Researcher: The target is the SgrAlc control protein modular protein from Betaproteobacteria: MSPRPVVLPPAVADALTRRFGRAVREVREARGWSQEVLAERAELNRSYLGEVERGGAMPSLATVAKLAFALDLPTSHLLARCEAGSALLADPGRAAGWPASEQASA

The starting nanobody, numbered sequentially along its chain, is: QVQLQESGGGLVQPGGSLRLSCAASGSTSSINSMGWYRQAPGKQRELVAAILSDGYALYADSVKGRFTISRDNAKNTVYLQMNSLKPEDTAVYYCTARTPDRDGPYWGQGTQVTVSS

Computed backbone of the complex, before any changes:
Amino acid sequence: MSPRPVVLPPAVADALTRRFGRAVREVREARGWSQEVLAERAELNRSYLGEVERGGAMPSLATVAKLAFALDLPTSHLLARCEAGSALLADPGRAAGWPASEQASA
Amino acid sequence: QVQLQESGGGLVQPGGSLRLSCAASGSTSSINSMGWYRQAPGKQRELVAAILSDGYALYADSVKGRFTISRDNAKNTVYLQMNSLKPEDTAVYYCTARTPDRDGPYWGQGTQVTVSS
């Protein structure tokens, strides 16, 4: 018996997209790199990287991994940075109350 | 505004060790990373190491395995432990801090590290 698909609420998707872009920018800047340098290292189009950092594009998982590798940190760590401190991402619009919630409250 | 005060530089023989310290003061709650750059005479300033707000450390390839960055949150202080020092590590070392509301980092005044016999 297949469960019904869970629809990702637009507000959650938007928050994830913006926070991911901010996380990438923060790590890139901590390395002292321009967008051009990161795009080259990650084998990405520079204009596309700019959209990602500004929250204008949601990258594929493969792109997330390319960015994490280029930035020399685990993919899981990069993703965890975008969820930290977001109440919206911690409670993604509970459709059924199942299993709502080992999410970080911070 | 964030103010940064480095200490711990000096003269050391090749193979020796030094520990640099950098204390942050002012509006420190918004700092999202701290780090160290270095500049040798006639060279461009280069990143050595950075530590993110969650404690994750990033290193330049040239110092991996020899240098360790760490943070004491209670003191708002970042440290750079430099082991197995080589003459090519000779430089002025600058502490940095980054905040989301400023392009570019805040800079310390620099501390000289000289590796020579």
């Amino acid at each position: 018996m297949s469960p019904r698909p869970v629809v990702l609420p637009p507000a959650v998707a938007d928050a994830l997209t913006r926070r991911f872009g901010r996380a990438v920018r923060e790590v890139r800047e901590a390395r002292g790199w321009s967008q051009e340098v990161l795009a080259e290292r990650a084998e990405l189009n520079r204009s596309y990287l700019g959209e990602v950092e500004r929250g204008g594009a949601m990258p594929s998982l493969a792109t997330v991994a390319k960015l994490a590798f280029a930035l020399d940190l685990p993919t899981s760590h990069l993703l965890a940075r975008c969820e930290a401190g977001s109440a919206l991402l911690a409670d993604p619009g509970r459709a059924a109350g199942w299993p709502a919630s080992e999410q970080a409250s911070a | 505004q964030v103010q940064l005060q480095e200490s711990g530089g000096g003269l050391v023989q090749p193979g020796g060790s030094l520990r640099l310290s950098c204390a942050a003061s002012g509006s420190t709650s918004s700092i999202n990373s701290m780090g160290w750059y270095r500049q040798a005479p006639g060279k461009q300033r280069e990143l050595v190491a950075a530590i993110l707000s969650d404690g994750y450390a990033l290193y330049a390839d040239s110092v991996k395995g020899r240098f360790t960055i760490s943070r004491d949150n209670a003191k708002n202080t970042v440290y750079l432990q430099m082991n197995s020092l080589k003459p090519e590590d000779t430089a002025v070392y600058y502490c940095t801090a980054r905040t989301p509301d400023r392009d570019g980092p805040y800079w310390g005044q620099g501390t000289q590290v000289t590796v020579s016999s």

Modeller: All structures and binding outcomes here are computed predictions, not measurements.

Researcher: The first step is S53D in the binder's CDR2, where serine grazes the target's R81. Does the binder hold on any differently?

Modeller: Not really; predicted binding is much as before. D53 forms a salt bridge with R81, but the binder's D54 already pairs with that arginine, so a second acid may add little. We keep serine.

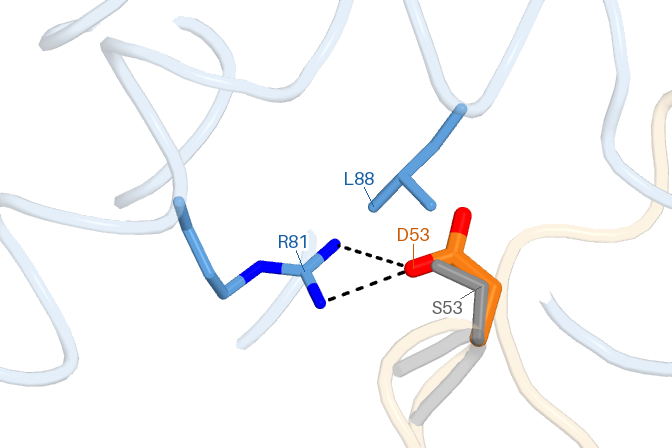
S53D near target R81 and L88, old binder overlaid on the new pose, with the old side chain gray, the new orange and target residues blue. Only one of the repeated predictions is pictured each time, with dashes for its possible hydrogen bonds; the text goes by what most predictions agree on, which may be fewer bonds.

Researcher: Next is S53E/D54Y. Besides its salt bridge, D54 hydrogen-bonds to the target's H77. Does this damage the interface?

Modeller: Yes, predicted binding suffers badly, and no reliable pose emerges. Tyrosine cannot replace the aspartate's charge, a plausible cause, though the edits aren't separated.

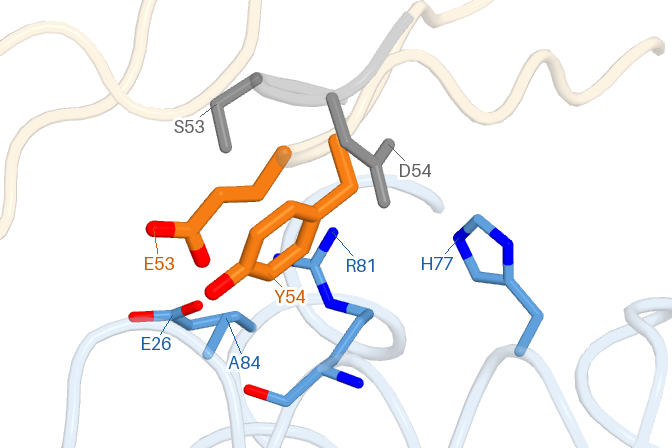
S53E/D54Y overlaid on the earlier pose, near target H77 and R81.

Researcher: In CDR2, L58 rests against the target's R31, while D103 in CDR3 has no steady contact. Does L58E/D103Y weaken the interaction?

Modeller: Yes, it is predicted to be far weaker, with no dependable placement of the binder. This pair alone cannot tell us which edit is responsible.

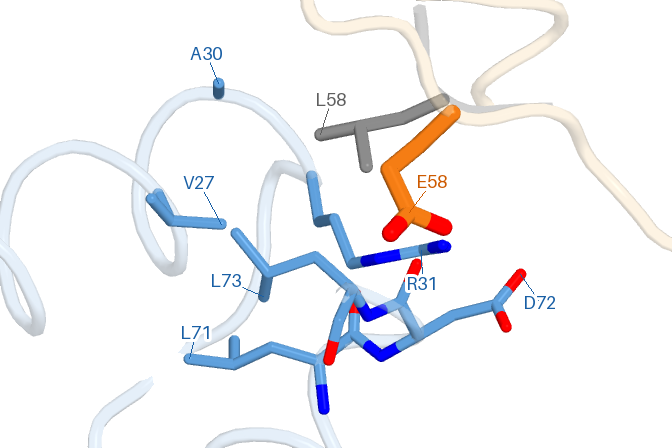
L58E overlaid on the earlier pose, near target V27, R31 and D72.

Researcher: Is L58E alone, changing just that leucine against R31, an improvement over the baseline?

Modeller: No, it's a large predicted step backward, again without a trustworthy pose, so L58E is harmful by itself. Glutamate beside arginine sounds attractive, but the target's V27, L71 and acidic D72 are also nearby. The site probably prefers a nonpolar side chain.

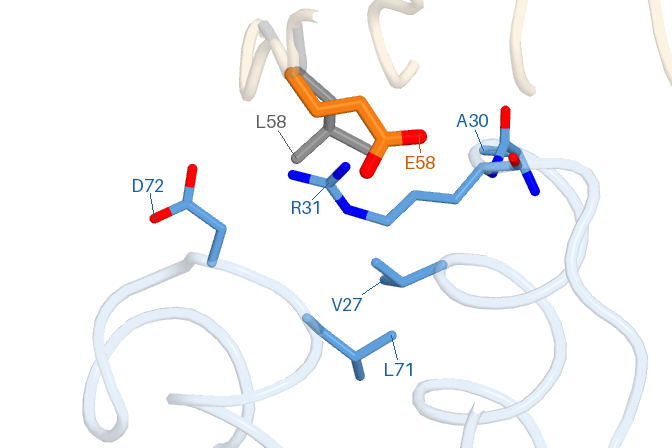
L58E overlaid on the earlier pose, near target R31, L71 and D72.

Researcher: L52 in CDR2 lies against the target's R81. R98 in CDR3 leans on the target's E29 and hydrogen-bonds to its backbone. Does L52D/R98S change the hold?

Modeller: Yes, the modelled hold is far poorer and the pose uncertain. Both replacements are small and polar and could give up packing, but I can't apportion the loss.

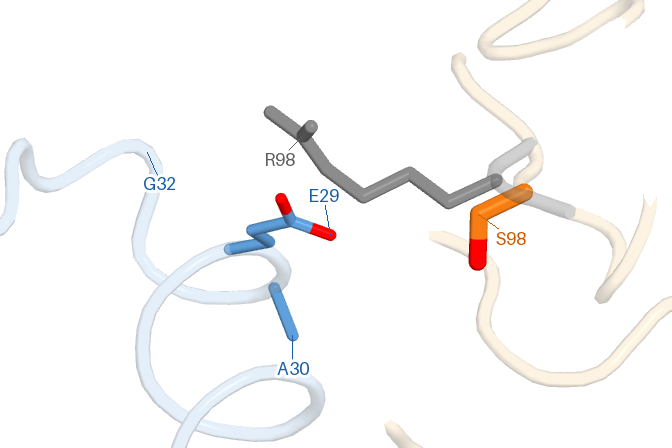
R98S overlaid on the earlier pose, near target E29, A30 and G32.

Researcher: N32 in CDR1 touches the target's E26, and L58 still meets R31. Does N32T/L58F damage the interface?

Modeller: No, it likely benefits binding, and this becomes the baseline. T32 keeps the E26 contact, while F58 reaches the target's V27 as well as R31. The binder's S33 gains contact with target A30, and its framework K64 loses a salt bridge to target D72. The ring may cover the nonpolar patch more fully, though either edit could contribute.

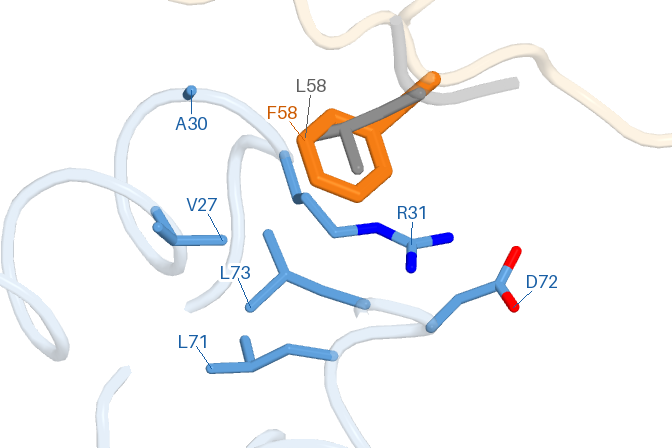
L58F near target V27, A30 and R31.

Researcher: On that baseline, A57 in CDR2 makes no lasting contact. Does A57P weaken the interaction?

Modeller: No, the predicted interaction tightens, and we carry proline forward. P57 has no steady contact either, and a salt bridge from binder D103 to target R25 disappears, so contacts don't explain the gain. Proline might steady the backbone between the binder's Y56 and F58.

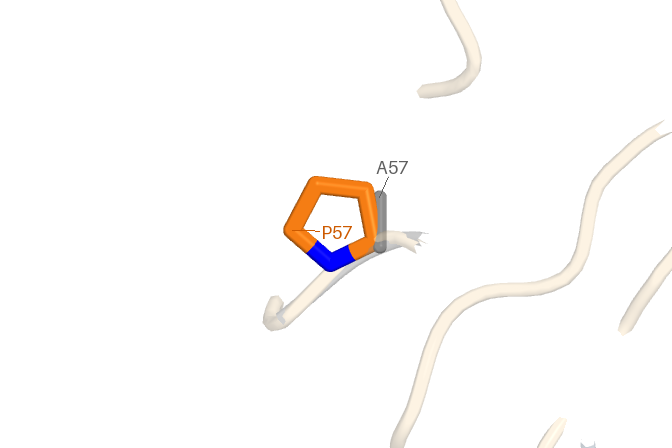
A57P, with no target residue close enough to draw.

Researcher: L52 now sits against both V27 and R81 of the target. Is L52W an improvement?

Modeller: No, it's a major setback in the prediction, leaving no convincing pose. Tryptophan is hydrophobic too, but probably too bulky for the space between those residues.

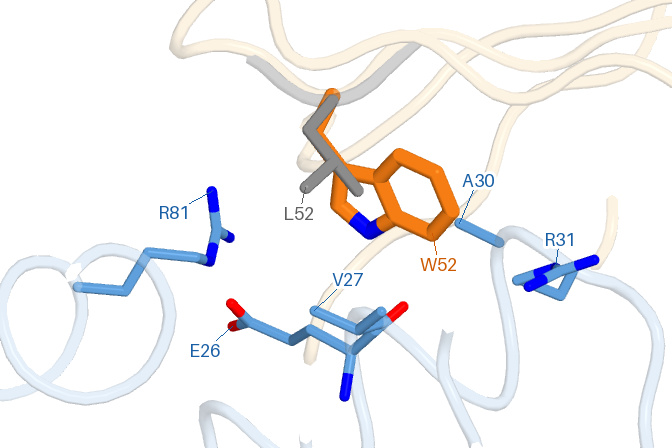
L52W overlaid on the earlier pose, near target V27, A30 and R81.

Researcher: D54 engages the target's H77 and R81, and F58 covers V27 and R31. With D54A/F58W, does the binder hold differently?

Modeller: Yes, it loses much of its predicted grip and has no settled pose. Alanine can make neither of the aspartate's polar bonds, and tryptophan may crowd its site. Either could be responsible.

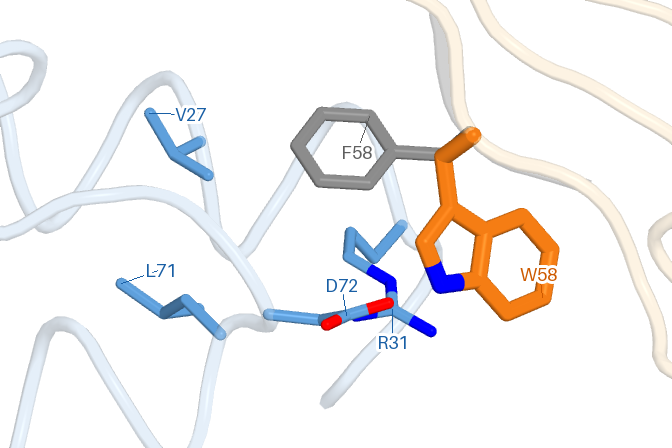
F58W overlaid on the earlier pose, near target V27, R31 and L71.

Researcher: D54L/P100V replaces that same aspartate and a CDR3 proline that brushes the target's R25. Does it harm the interface?

Modeller: Yes, computed binding suffers greatly, and the placement is unreliable. Leucine is near aspartate in size but offers H77 and R81 no polar partner. That is my suspicion, although P100V isn't tested alone.

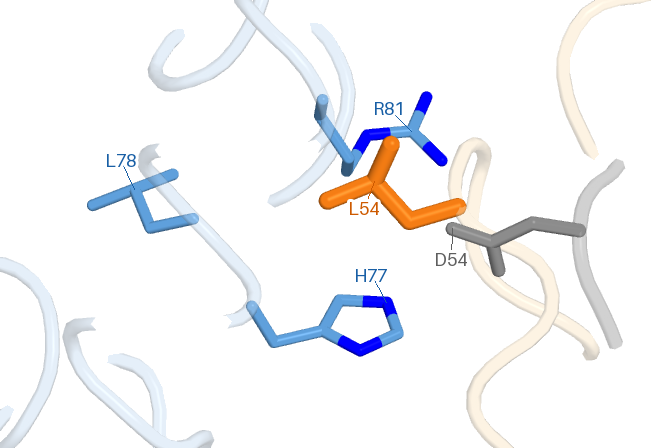
D54L overlaid on the earlier pose, near target H77, L78 and R81.

Researcher: Does D54T, a single edit to the partner of H77 and R81, weaken the interaction?

Modeller: Yes, the modelled interaction weakens sharply. T54 still hydrogen-bonds to H77 and rests against it, but the R81 salt bridge is gone, as is the binder's S33 contact with A30. A hydrogen bond alone seems insufficient. Every variant lacking the negative charge here fares much worse, which suggests the charge matters.

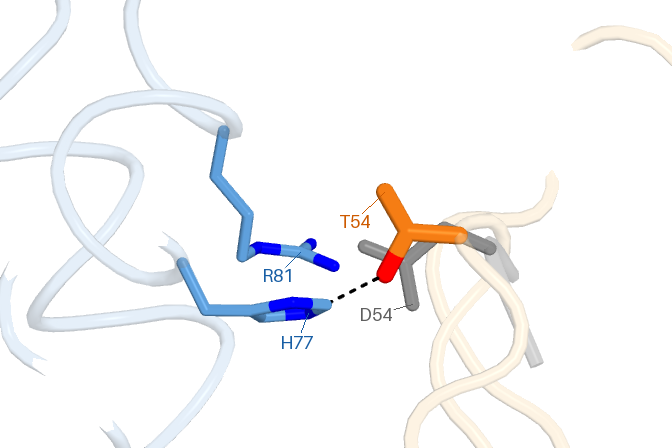
D54T near target H77 and R81.

Researcher: Is L52A, shortening the leucine between the target's V27 and R81, better than the baseline?

Modeller: No, it's predicted to be far worse, with no credible pose. Alanine probably leaves a gap. Together with the tryptophan and aspartate variants, this points to a medium-sized hydrophobic residue.

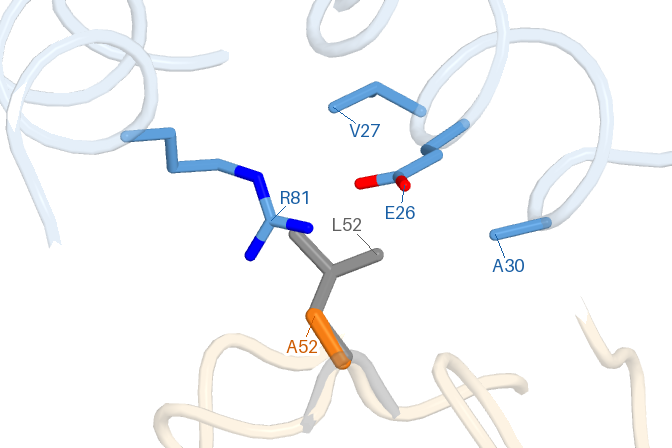
L52A overlaid on the earlier pose, near target V27, A30 and R81.

Researcher: Y59 in CDR2 has no consistent target contact. Does Y59K alter the hold?

Modeller: Not really; the expected hold is about the same. Lysine finds no steady partner either, presumably because this position lies outside the interface. Tyrosine stays.

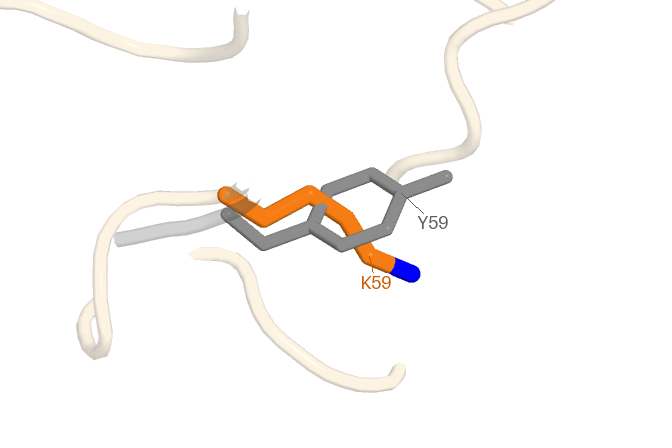
Y59K, with no target residue close enough to draw.

Researcher: S33 in CDR1 touches the target's A30. Y56 in CDR2 lies against the target's L73, P74 and H77 and hydrogen-bonds to the backbone of D72. Does S33T/Y56A damage the interface?

Modeller: Yes, binding likely suffers severely, and the pose is unresolved. Alanine removes both the broad ring and its hydroxyl, which seems the likelier cause, but threonine's extra methyl could also crowd A30.

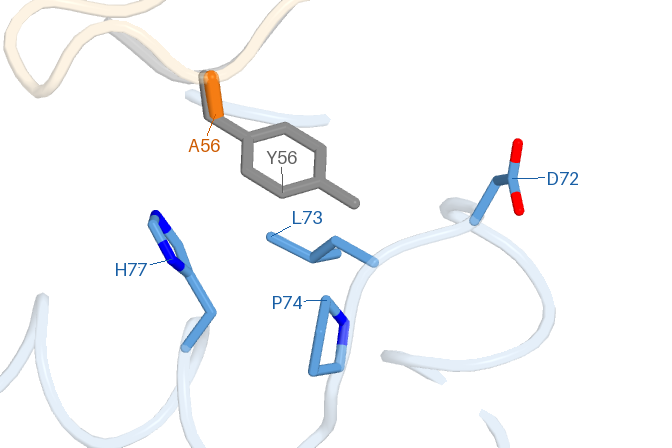
Y56A overlaid on the earlier pose, near target D72, L73, P74 and H77.

Researcher: P57 has no steady contact, while F58 meets the target's V27 and R31. Does P57T/F58L weaken the interaction?

Modeller: Yes, by a large predicted margin. T57 has no steady contact, and L58 touches A30 and R31 but misses V27. The binder's L52 picks up A30, while S33 loses it and Y56 loses P74. A looser loop and a smaller side chain could both explain that shift.

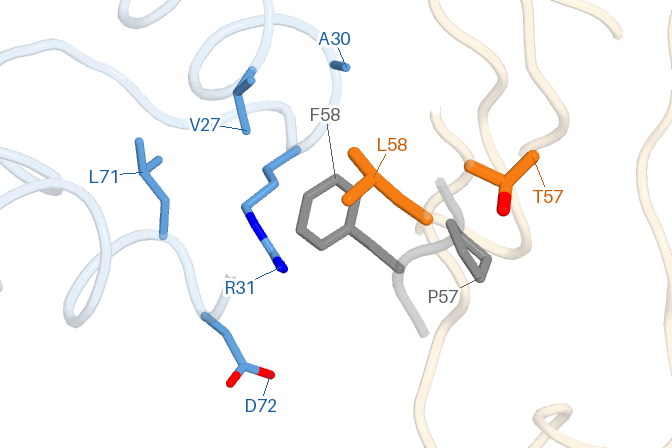
P57T/F58L near target V27, A30 and R31.

Researcher: R98 rests on the target's E29 and hydrogen-bonds to its backbone. Is R98H an improvement?

Modeller: No, it's predicted to be on par. Histidine keeps both contacts, so arginine's charge appears dispensable. In CDR3, the backbones of P100 and R102 gain hydrogen bonds to the target's R25, and D103 regains its salt bridge there, yet without a clear benefit. The baseline keeps arginine.

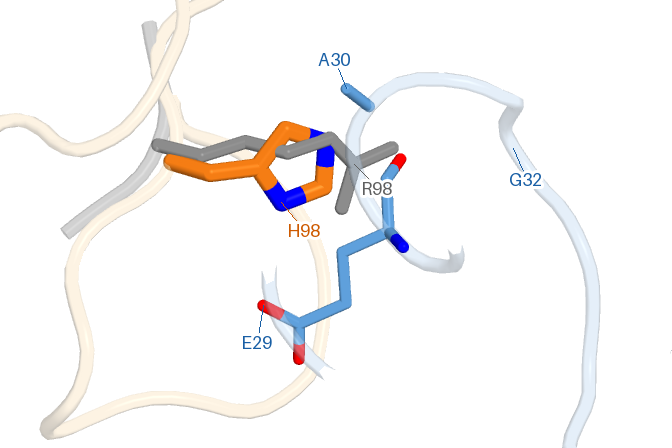
R98H near target E29, A30 and G32.

Researcher: Which design comes out best overall?

Modeller: The one carrying N32T/A57P/L58F. It is predicted to bind far better than the start, with moderate confidence in the modelled interface. Its sequence is: QVQLQESGGGLVQPGGSLRLSCAASGSTSSITSMGWYRQAPGKQRELVAAILSDGYPFYADSVKGRFTISRDNAKNTVYLQMNSLKPEDTAVYYCTARTPDRDGPYWGQGTQVTVSS

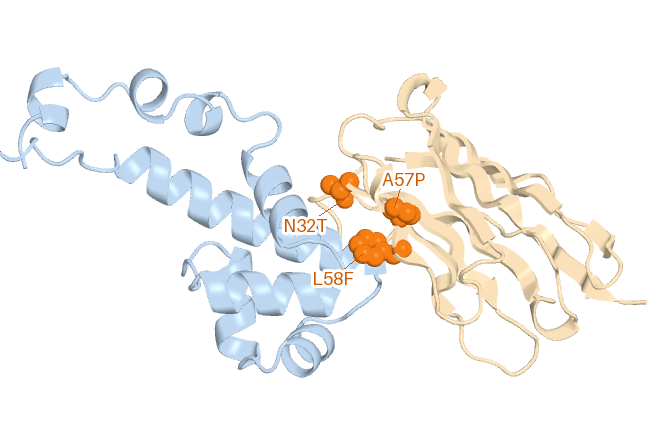
The final complex, target pale blue and binder pale orange, with side chains that differ from the start as orange spheres.

Researcher: What does this target want from a binder?

Modeller: The predictions favor an interface carried mainly by CDR2. They want aspartate at binder position 54 for the target's H77 and R81, and a medium hydrophobic side chain at 52 between V27 and R81. Phenylalanine at 58 over V27 and R31 and tyrosine at 56 along the D72–P74 loop look valuable, though that evidence comes from paired edits. Proline at 57 is favored without any steady contact.

Around this core, the binder's T32 meets target E26, S33 and A50 meet A30, and framework L47 meets R31. Arginine or histidine at 98 serves E29, and positions 53 and 59 tolerate aspartate and lysine respectively.

The predictions argue against removing the charge at 54, putting an acid at 58, or making 52 much larger or smaller. Extra polar contacts at the edge bring no clear predicted gain.